Mutations in an antibody Fv directed at a nuclear transport factor 2 family protein

The starting design is an antibody Fv that sits against a nuclear transport factor 2 family protein from Pseudomonadota, mainly through its heavy-chain loops. All structures and binding outcomes described here are computed predictions rather than measurements.

Target sequence: MQRTVHDYLKALEAGDADKAASLFIPDGWVESPFLGRLPVRQFIKKVAESSKGTKLTVHDVLVSAEGHLRAVAYYLYDWRLKDGSRVAFDCADVFNFDPSSGRIQSIVLVYDTHPVRGVVESKYP

Starting design: VH: EVQLVESGGGLVQPGGSLRLSCAASGFTSSLYVWHWVRQAPGKGLEWVASIFPLFDVTSYADSVKGRFTISADTSKNTAYLQMNSLRAEDTAVYYCARTPSVLTELRNALVYWGQGTLVTVSS VL: DIQMTQSPSSLSASVGDRVTITCRASQSIGNYLAWYQQKPGKAPKLLIYSASSLQSGVPSRFSGSRSGTDFTLTISSLQPEDFATYYCQQGYRPVTILTFGQGTKVEIK

Here is the predicted structure of the unmutated complex.
């Protein structure tokens, strides 16, 4: 699990849709707050097309205390957008693994939207 | 703070075209989602189109697909609605609405609204 | 497409009344529902986002709740400035098909 999580984050950072897809079962998917549920190849391509450069800094990779085939990647997503702006935010991506193959079945992206509740503009530059 | 101003409304014949503009004050970003929402006289709100410039993703109501095109120029902090093949049922006040950054929890809400521009489609 | 069924279409109430407006989604939409207020000749104004979160600057007499696919806007004590039309709106992702309810006109009794 942990190796596969790191390999995925490297593929995400590189915008390497083929490498990312090789880590999933054939009908594996990524759910994101921005794009919804997409096949992994489509998700990586969309993110890569929006980016001038991406750097991921891994804080930790966590596993289920309950013995589930699930891991959490906790990392900083540092994103240089094609419009020239730069944003950075912490993510906690939840990986679910297929028991028969050990490949990724799904990822659910969770990121810190820390309280701009009621704030009209984002704090992210 | 953020103000949206629509322009380009007016009287047009059936089959004609109009282009609406929505200019926003404040910061510009590709992280904003732009919407057009219309309201026919005496009727409710009807969503028309949306654009998320960061990913170049658009969506349209079935009633306008193939006739209307939404676009955005992030550098000008402006969204547009090109309306072609106009029909009488397109007569409405057209509102521009926009989100704050999609990095916030308000990313799915129409937080900012303009005051609308009237489009009348009549012979 | 997701249909939003809003009820009632209109209601009459007095200042101080508790007012309840409902929206039902034709399928699960999670908490991706917003409530708007619109006064005649004005643009809509966001009241509630994410089903139950109060927008900044909105009085605390407004609240939202969810039970499955049923969503409720409540005004705990109606004020003179609350006579308006109210709309629910669903939208799962930043760019998707958005759907408004038909609206509820709240009139003075």
């Amino acid at each position: 699990m942990q190796r596969t999580v790191h390999d995925y984050l490297k593929a995400l950072e590189a915008g390497d849709a083929d490498k990312a897809a090789s880590l999933f079962i054939p009908d594996g998917w990524v759910e994101s707050p921005f794009l919804g549920r997409l096949p992994v190849r489509q998700f990586i391509k969309k993110v890569a097309e929006s980016s001038k450069g991406t750097k991921l800094t891994v804080h930790d990779v966590l596993v289920s205390a309950e013995g589930h085939l699930r891991a959490v990647a906790y990392y900083l997503y540092d994103w240089r957008l094609k419009d020239g702006s730069r944003v950075a935010f912490d993510c906690a991506d939840v990986f679910n693994f297929d028991p028969s193959s050990g490949r990724i079945q799904s990822i659910v992206l969770v990121y810190d939207t820390h309280p701009v509740r009621g704030v009209v503009e984002s704090k992210y530059p | 703070e953020v103000q949206l101003v629509e322009s380009g409304g007016g009287l047009v014949q059936p089959g004609g075209s109009l282009r609406l503009s929505c200019a926003a004050s404040g910061f510009t970003s590709s992280l904003y989602v732009w919407h057009w929402v219309r309201q026919a006289p005496g009727k409710g709100l009807e969503w028309v189109a949306s654009i998320f410039p960061l990913f170049d993703v658009t969506s349209y109501a079935d009633s306008v697909k193939g006739r209307f095109t939404i676009s955005a120029d992030t550098s000008k902090n402006t969204a547009y609605l090109q309306m072609n093949s106009l029909r009488a049922e397109d007569t409405a006040v057209y509102y521009c609405a926009r989100t704050p950054s999609v990095l916030t929890e308000l990313r799915n809400a129409l937080v900012y609204w303009g005051q609308g521009t009237l489009v009348t489609v009549s012979s | 497409d997701i249909q939003m069924t809003q009820s009632p279409s209109s209601l009459s109430a007095s200042v101080g009344d508790r007012v309840t407006i409902t929206c039902r989604a034709s399928q699960s939409i999670g908490n991706y529902l917003a409530w708007y207020q619109q006064k005649p000749g004005k643009a809509p104004k966001l009241l509630i986002y994410s089903a139950s979160s109060l927008q900044s600057g909105v009085p605390s007499r407004f609240s939202g709740s969810r039970s499955g696919t049923d969503f409720t806007l409540t005004i705990s004590s109606l004020q003179p400035e609350d006579f308006a039309t109210y709309y629910c709106q669903q939208g799962y992702r930043p760019v998707t098909i958005l759907t408004f309810g038909q609206g509820t006109k709240v009139e003075i009794k």

Numbering is sequential along each chain. In CDR-H2, heavy-chain Leu54 and Phe55 cover a largely hydrophobic patch that includes target Phe34, Leu35, Trp79 and Leu81. In CDR-H3, heavy-chain Leu103 lies against target Phe34, Val87 and Phe89. Heavy-chain Ser30 in CDR-H1 hydrogen-bonds to target Asp83, and light-chain Pro94 in CDR-L3 meets target Phe34. This design is the first baseline.

Round 1. The mutations are heavy-chain Ser29→Tyr and Glu105→Asn. Ser29 grazes target Asp83, and Glu105 forms a salt bridge with target Arg117. Predicted binding versus the baseline is stronger, and both mutations are carried forward. In a shifted pose, Tyr29 rests against target Tyr124, while Asn105 still touches target Arg117 without the salt bridge. The new aromatic contact may outweigh the lost charge pair, although neither mutation is tested alone.

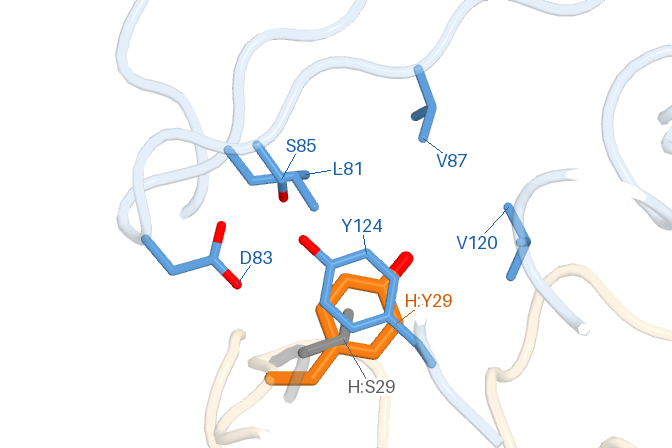
Heavy-chain Ser29→Tyr near target Asp83 and Tyr124, with the old side chain gray, the new one orange and target residues blue. Dashes in these pictures mark polar contacts in a single prediction; some don't hold up in repeat predictions, and the text doesn't count them.

Round 2. Heavy-chain Phe55→Leu is paired with heavy-chain Leu103→Pro. Phe55 contacts target Phe34, Leu35, Lys46, Ser50 and Trp79. Leu103 contacts target Phe34, Val87, Phe89 and Val120, and its backbone hydrogen-bonds to target Thr113. Assuming the binder acquires both, the complex is expected to be far less stable. No reliable pose emerges. Both mutations remove hydrophobic bulk around target Phe34, and proline may also distort CDR-H3.

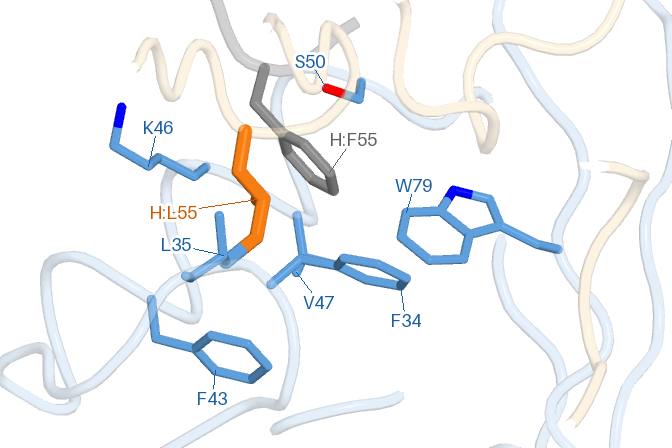
Heavy-chain Phe55→Leu among target Phe34, Leu35, Lys46 and Trp79.

Round 3. Heavy-chain Ser101→Asn accompanies light-chain Pro94→Leu. Ser101 only brushes target Val120 and Tyr124, while Pro94 now lies against target Leu35 and Gly36. With these in place, modelled binding is far weaker than for the baseline. The Fv cannot be placed with confidence, so contacts offer no explanation.

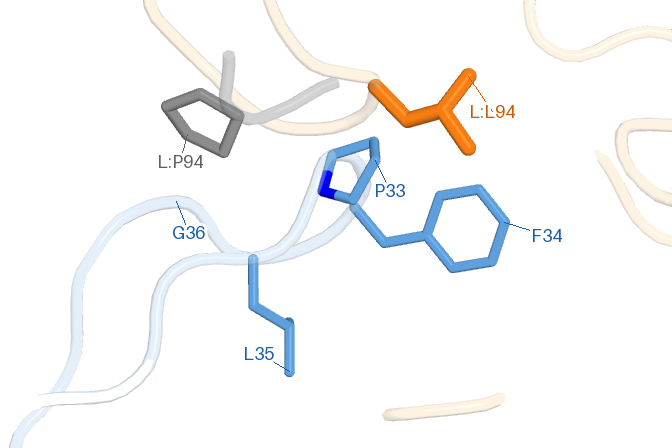
Light-chain Pro94→Leu, overlaid on the baseline pose, beside target Leu35 and Gly36.

Round 4. The mutations are heavy-chain Tyr29→Ser and Arg107→Pro, at residues that contact target Tyr124 and Phe34, respectively. The predicted effect is that binding gets weaker. Ser29 merely grazes target Asp83, Pro107 makes no lasting contact, and heavy-chain Leu103 loses its hydrogen bond to target Thr113. Either the missing ring or a restricted CDR-H3 backbone could be responsible.

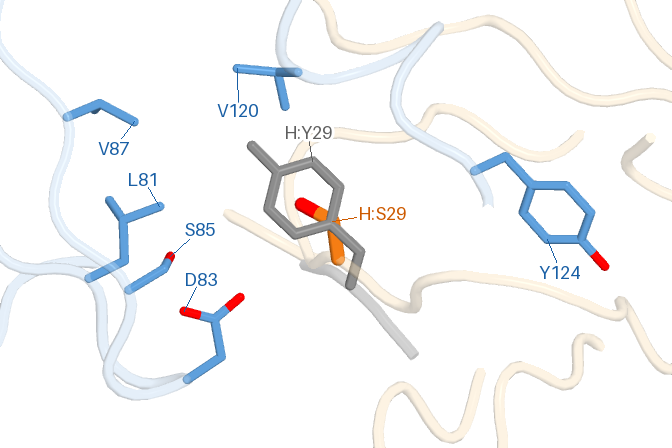
Heavy-chain Tyr29→Ser near target Asp83 and Tyr124.

Round 5. Heavy-chain Leu31→Met is paired with heavy-chain Asn105→Tyr. Leu31 touches target Trp79 and Leu81, and Asn105 touches target Arg117. For this binder, the pair is predicted to help binding, and it joins the baseline. Met31 keeps the same partners, while Tyr105 lies against target Thr113. Heavy-chain Ser101 gains a backbone hydrogen bond with target Tyr124, and heavy-chain Val102 and Arg107 gain hydrogen bonds to target Tyr111, although heavy-chain Leu103 loses its bond to target Thr113. Flexible methionine may fit the hydrophobic patch more closely, or tyrosine may help seat CDR-H3; their contributions cannot be separated.

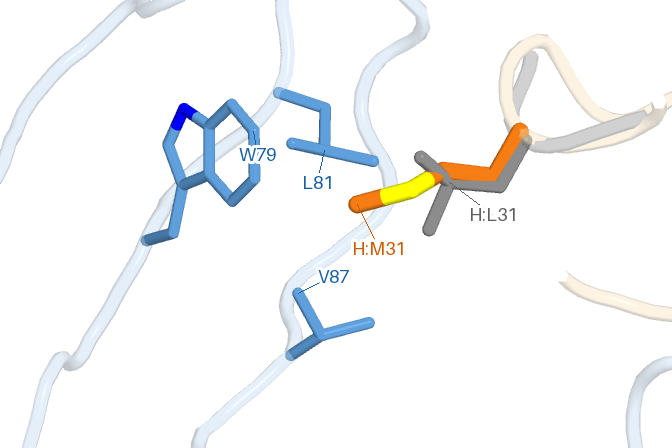
Heavy-chain Leu31→Met beside target Trp79, Leu81 and Val87.

Round 6. The mutations are heavy-chain Leu54→Ile and Pro100→Ile. Leu54 contacts target Ser50, Trp79 and Leu81, with a backbone hydrogen bond to Lys82, and Pro100 meets target Pro125. Once both are introduced, the modelled interaction weakens greatly. The pose shifts, Ile54 retains only target Leu81, and Ile100 has no consistent partner. Heavy-chain Tyr29 also parts from target Tyr124. The patch may need leucine's particular shape, and proline may support the CDR-H3 conformation.

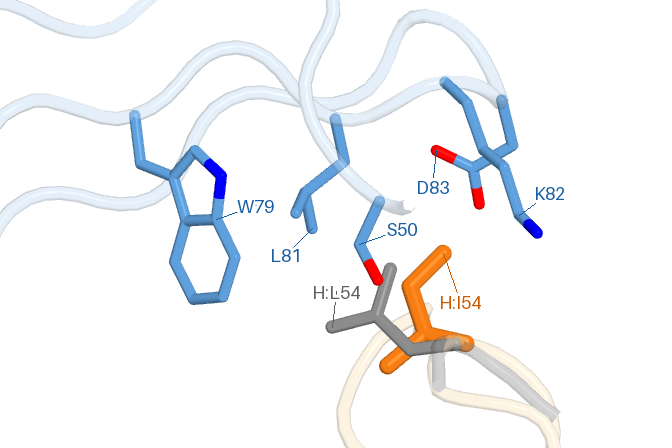
Heavy-chain Leu54→Ile near target Ser50, Trp79 and Leu81.

Round 7. Heavy-chain Tyr29→Gln accompanies heavy-chain Phe55→Ser. Tyr29 touches target Tyr124, and Phe55 sits between target Phe34, Leu35, Trp79 and the helix bearing Lys46, Val47 and Ser50. Against the baseline, computed binding is far weaker. No dependable pose results, plausibly because polar side chains cannot replace the packing of aromatic rings.

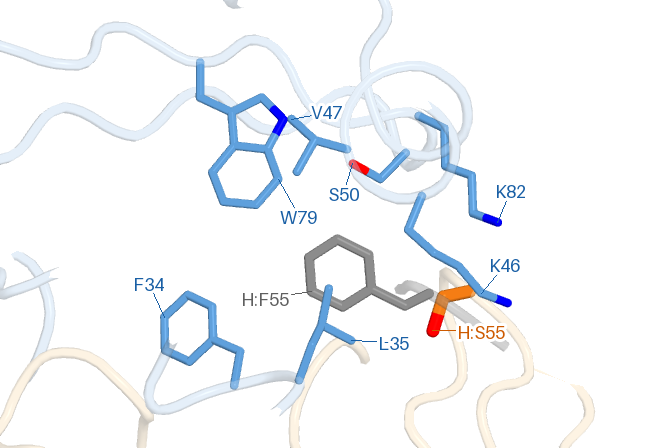
Heavy-chain Phe55→Ser, overlaid on the baseline pose, among target Phe34, Val47 and Trp79.

Round 8. The mutations are heavy-chain Tyr29→Ser and Leu54→Phe. Tyr29 meets target Tyr124, and Leu54 meets target Ser50, Trp79 and Leu81. If the binder acquires both, the complex is predicted to be far less stable. Its arrangement is uncertain. Phenylalanine may be too bulky here, consistent with position 54 depending on shape as well as hydrophobicity.

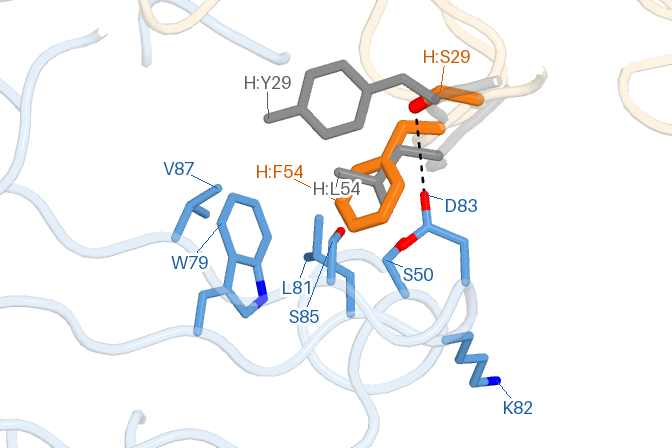
Heavy-chain Leu54→Phe and Tyr29→Ser with target Trp79, Leu81 and Asp83.

Round 9. Heavy-chain Tyr29→Ser is paired with heavy-chain Tyr105→Pro. These tyrosines contact target Tyr124 and Thr113, respectively. With both mutations in place, predicted binding is weaker than for the baseline. Pro105 still touches target Thr113, but Ser29 only skims target Asp83. Heavy-chain Tyr32, Arg98 and Ser101 lose interactions with target Tyr124 or Pro125, suggesting a looser hold on the target's C-terminal end.

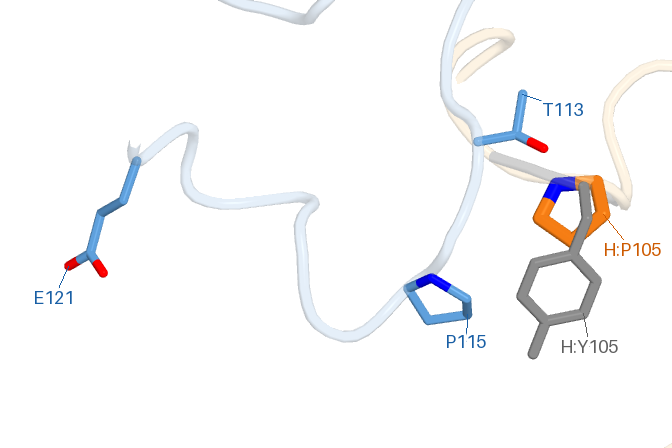
Heavy-chain Tyr105→Pro near target Thr113, Pro115 and Glu121.

Round 10. Heavy-chain Phe55→Tyr accompanies light-chain Pro94→Gln. Phe55 occupies the site lined by target Phe34, Val47 and Trp79, and Pro94 touches target Leu35 and Gly36. The expected effect is that binding gets far weaker. No clear pose is found. An added hydroxyl may be costly in nonpolar surroundings, but the light-chain mutation could equally account for the result.

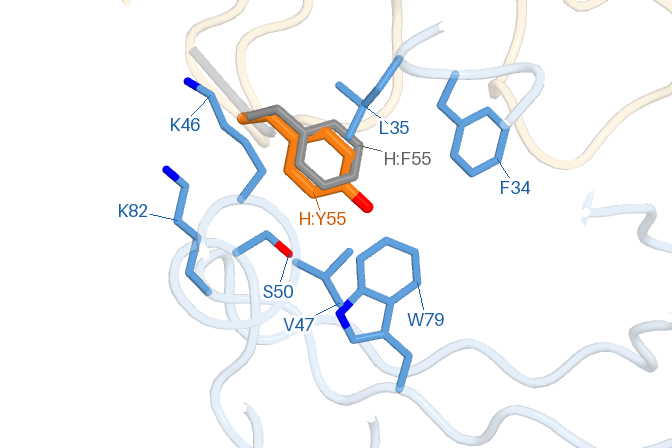
Heavy-chain Phe55→Tyr, overlaid on the baseline pose, among target Phe34, Val47 and Trp79.

Round 11. The mutations are heavy-chain Tyr32→Leu and Tyr112→Trp. Tyr32 lies against target Tyr124 and hydrogen-bonds to the backbone of target Pro125, a residue that Tyr112 also touches. For this binder, the pair is predicted to hinder binding severely. The Fv has no well-defined placement. Leucine cannot supply the side-chain hydrogen bond, and tryptophan may crowd the target's terminus.

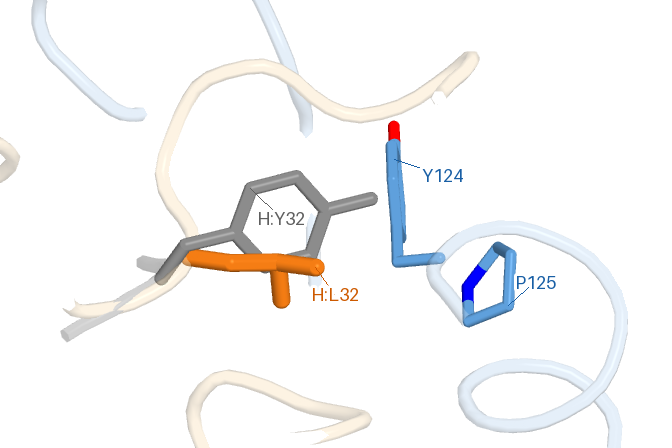
Heavy-chain Tyr32→Leu, overlaid on the baseline pose, beside target Tyr124 and Pro125.

Round 12. Heavy-chain Tyr29→Ser is paired with light-chain Pro94→Ser. Tyr29 contacts target Tyr124, and Pro94 contacts target Leu35 and Gly36. Once these are introduced, the computed interaction weakens sharply, leaving no trustworthy pose. The loss exceeds those of rounds 4 and 9, which share Tyr29→Ser, hinting that proline's rigidity matters to CDR-L3.

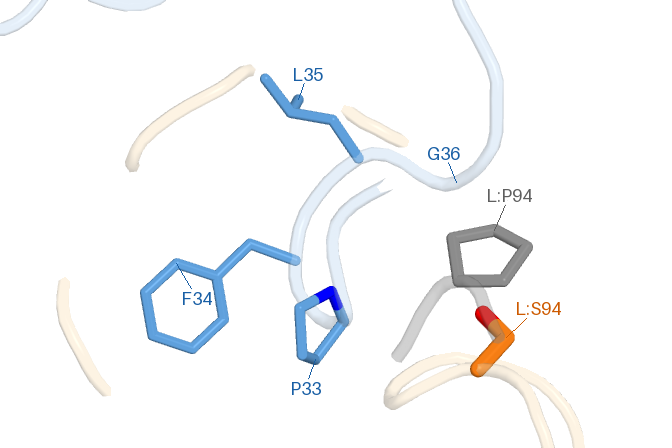
Light-chain Pro94→Ser beside target Pro33, Phe34, Leu35 and Gly36.

Round 13. The mutations are heavy-chain Tyr29→Asn and Val102→Asp. Tyr29 meets target Tyr124, while Val102 touches target Phe34 and hydrogen-bonds through its backbone to target Tyr111. Relative to the baseline, predicted binding is far weaker. The pose is unresolved. Burying a carboxylate against target Phe34 would probably be unfavorable, adding to any cost of losing the tyrosine ring.

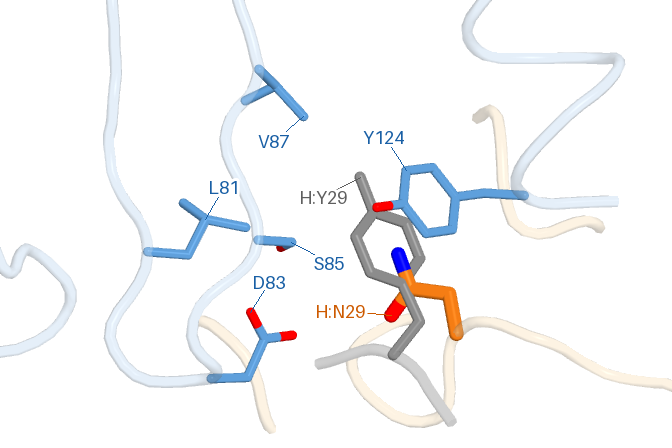
Heavy-chain Tyr29→Asn, overlaid on the baseline pose, near target Asp83 and Tyr124.

Round 14. Heavy-chain Thr104→Asp accompanies light-chain Pro94→Ser. Thr104 rests against target Glu121, and Pro94 against target Leu35 and Gly36. Assuming both are adopted, the complex is expected to be far less stable. Asp104 only brushes target Thr113 and Val116, Ser94 grazes target Pro33, and heavy-chain Tyr32 releases target Tyr124 and Pro125. Repulsion from target Glu121 and a more flexible CDR-L3 may both contribute.

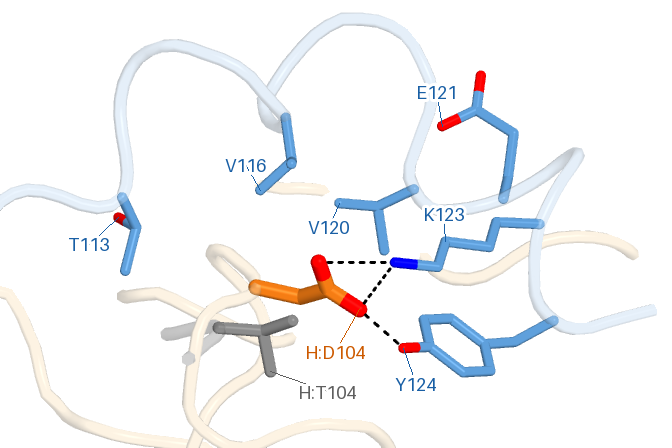
Heavy-chain Thr104→Asp near target Thr113, Val116 and Glu121.

Round 15. Heavy-chain Thr104→Asn and light-chain Pro94→Gln replace the same neighbors of target Glu121, Leu35 and Gly36. With these in place, modelled binding is far weaker than for the baseline. Asn104 makes only glancing contacts, Gln94 keeps only target Gly36, and CDR-H3 loses hydrogen bonds to target Tyr111 and Tyr124. Because asparagine is neutral, repulsion cannot explain both this round and the previous one; losing the threonine or the proline could.

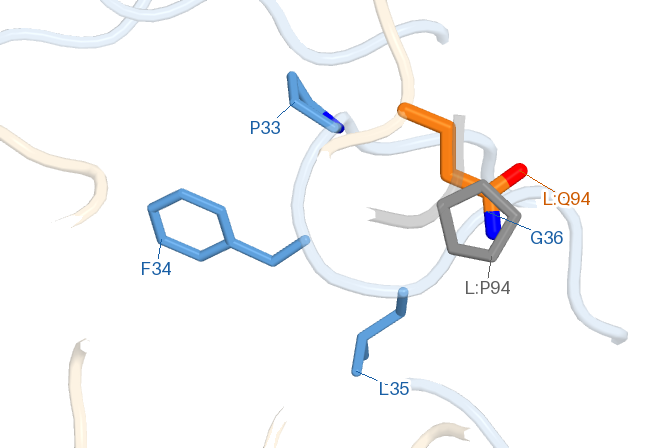
Light-chain Pro94→Gln beside target Leu35 and Gly36.

Round 16. The mutations are heavy-chain Phe55→Leu and Asp56→Glu. Phe55 spans the site from target Phe34 and Leu35 to Val47 and Trp79, whereas Asp56 scarcely reaches target Lys46. The predicted effect is that binding gets far weaker. No convincing pose remains. As in round 2, leucine may underfill the site, although an effect of glutamate cannot be excluded.

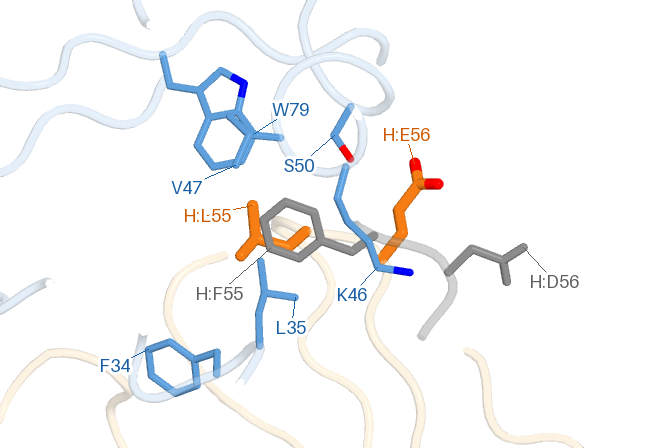
Heavy-chain Phe55→Leu and Asp56→Glu with target Phe34, Lys46 and Trp79.

The best design overall is that of round 5, which differs from the start by heavy-chain Ser29→Tyr, Leu31→Met and Glu105→Tyr. It is predicted to bind far better than the starting design, and its interface is modelled with moderate confidence.

Final design: VH: EVQLVESGGGLVQPGGSLRLSCAASGFTYSMYVWHWVRQAPGKGLEWVASIFPLFDVTSYADSVKGRFTISADTSKNTAYLQMNSLRAEDTAVYYCARTPSVLTYLRNALVYWGQGTLVTVSS VL: DIQMTQSPSSLSASVGDRVTITCRASQSIGNYLAWYQQKPGKAPKLLIYSASSLQSGVPSRFSGSRSGTDFTLTISSLQPEDFATYYCQQGYRPVTILTFGQGTKVEIK

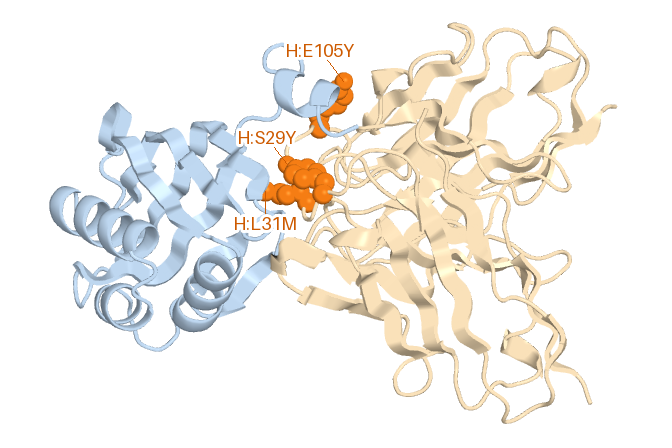
The whole final complex, with the target pale blue, the binder pale orange and the side chains that differ from the start as orange spheres.

Because mutations always come in pairs, the preferences of individual positions are inferences. The predictions favor closely fitting hydrophobic side chains across the target surface around Phe34, Trp79, Leu81 and Phe89: heavy-chain Phe55, Leu54, Val102 and Leu103, with Met31 alongside. They also favor tyrosines at heavy-chain positions 29, 32 and 112 around target Tyr124 and Pro125, and another at heavy-chain position 105 against target Thr113. Hydrogen bonds from CDR-H3 to target Tyr111 and Tyr124, and a rigid light-chain Pro94 beside target Leu35 and Gly36, complete the favored arrangement. The predictions disfavor smaller or more polar replacements for heavy-chain Phe55, reshaping heavy-chain Leu54, adding prolines to CDR-H3, placing aspartate at heavy-chain position 102 or 104, and giving up light-chain Pro94.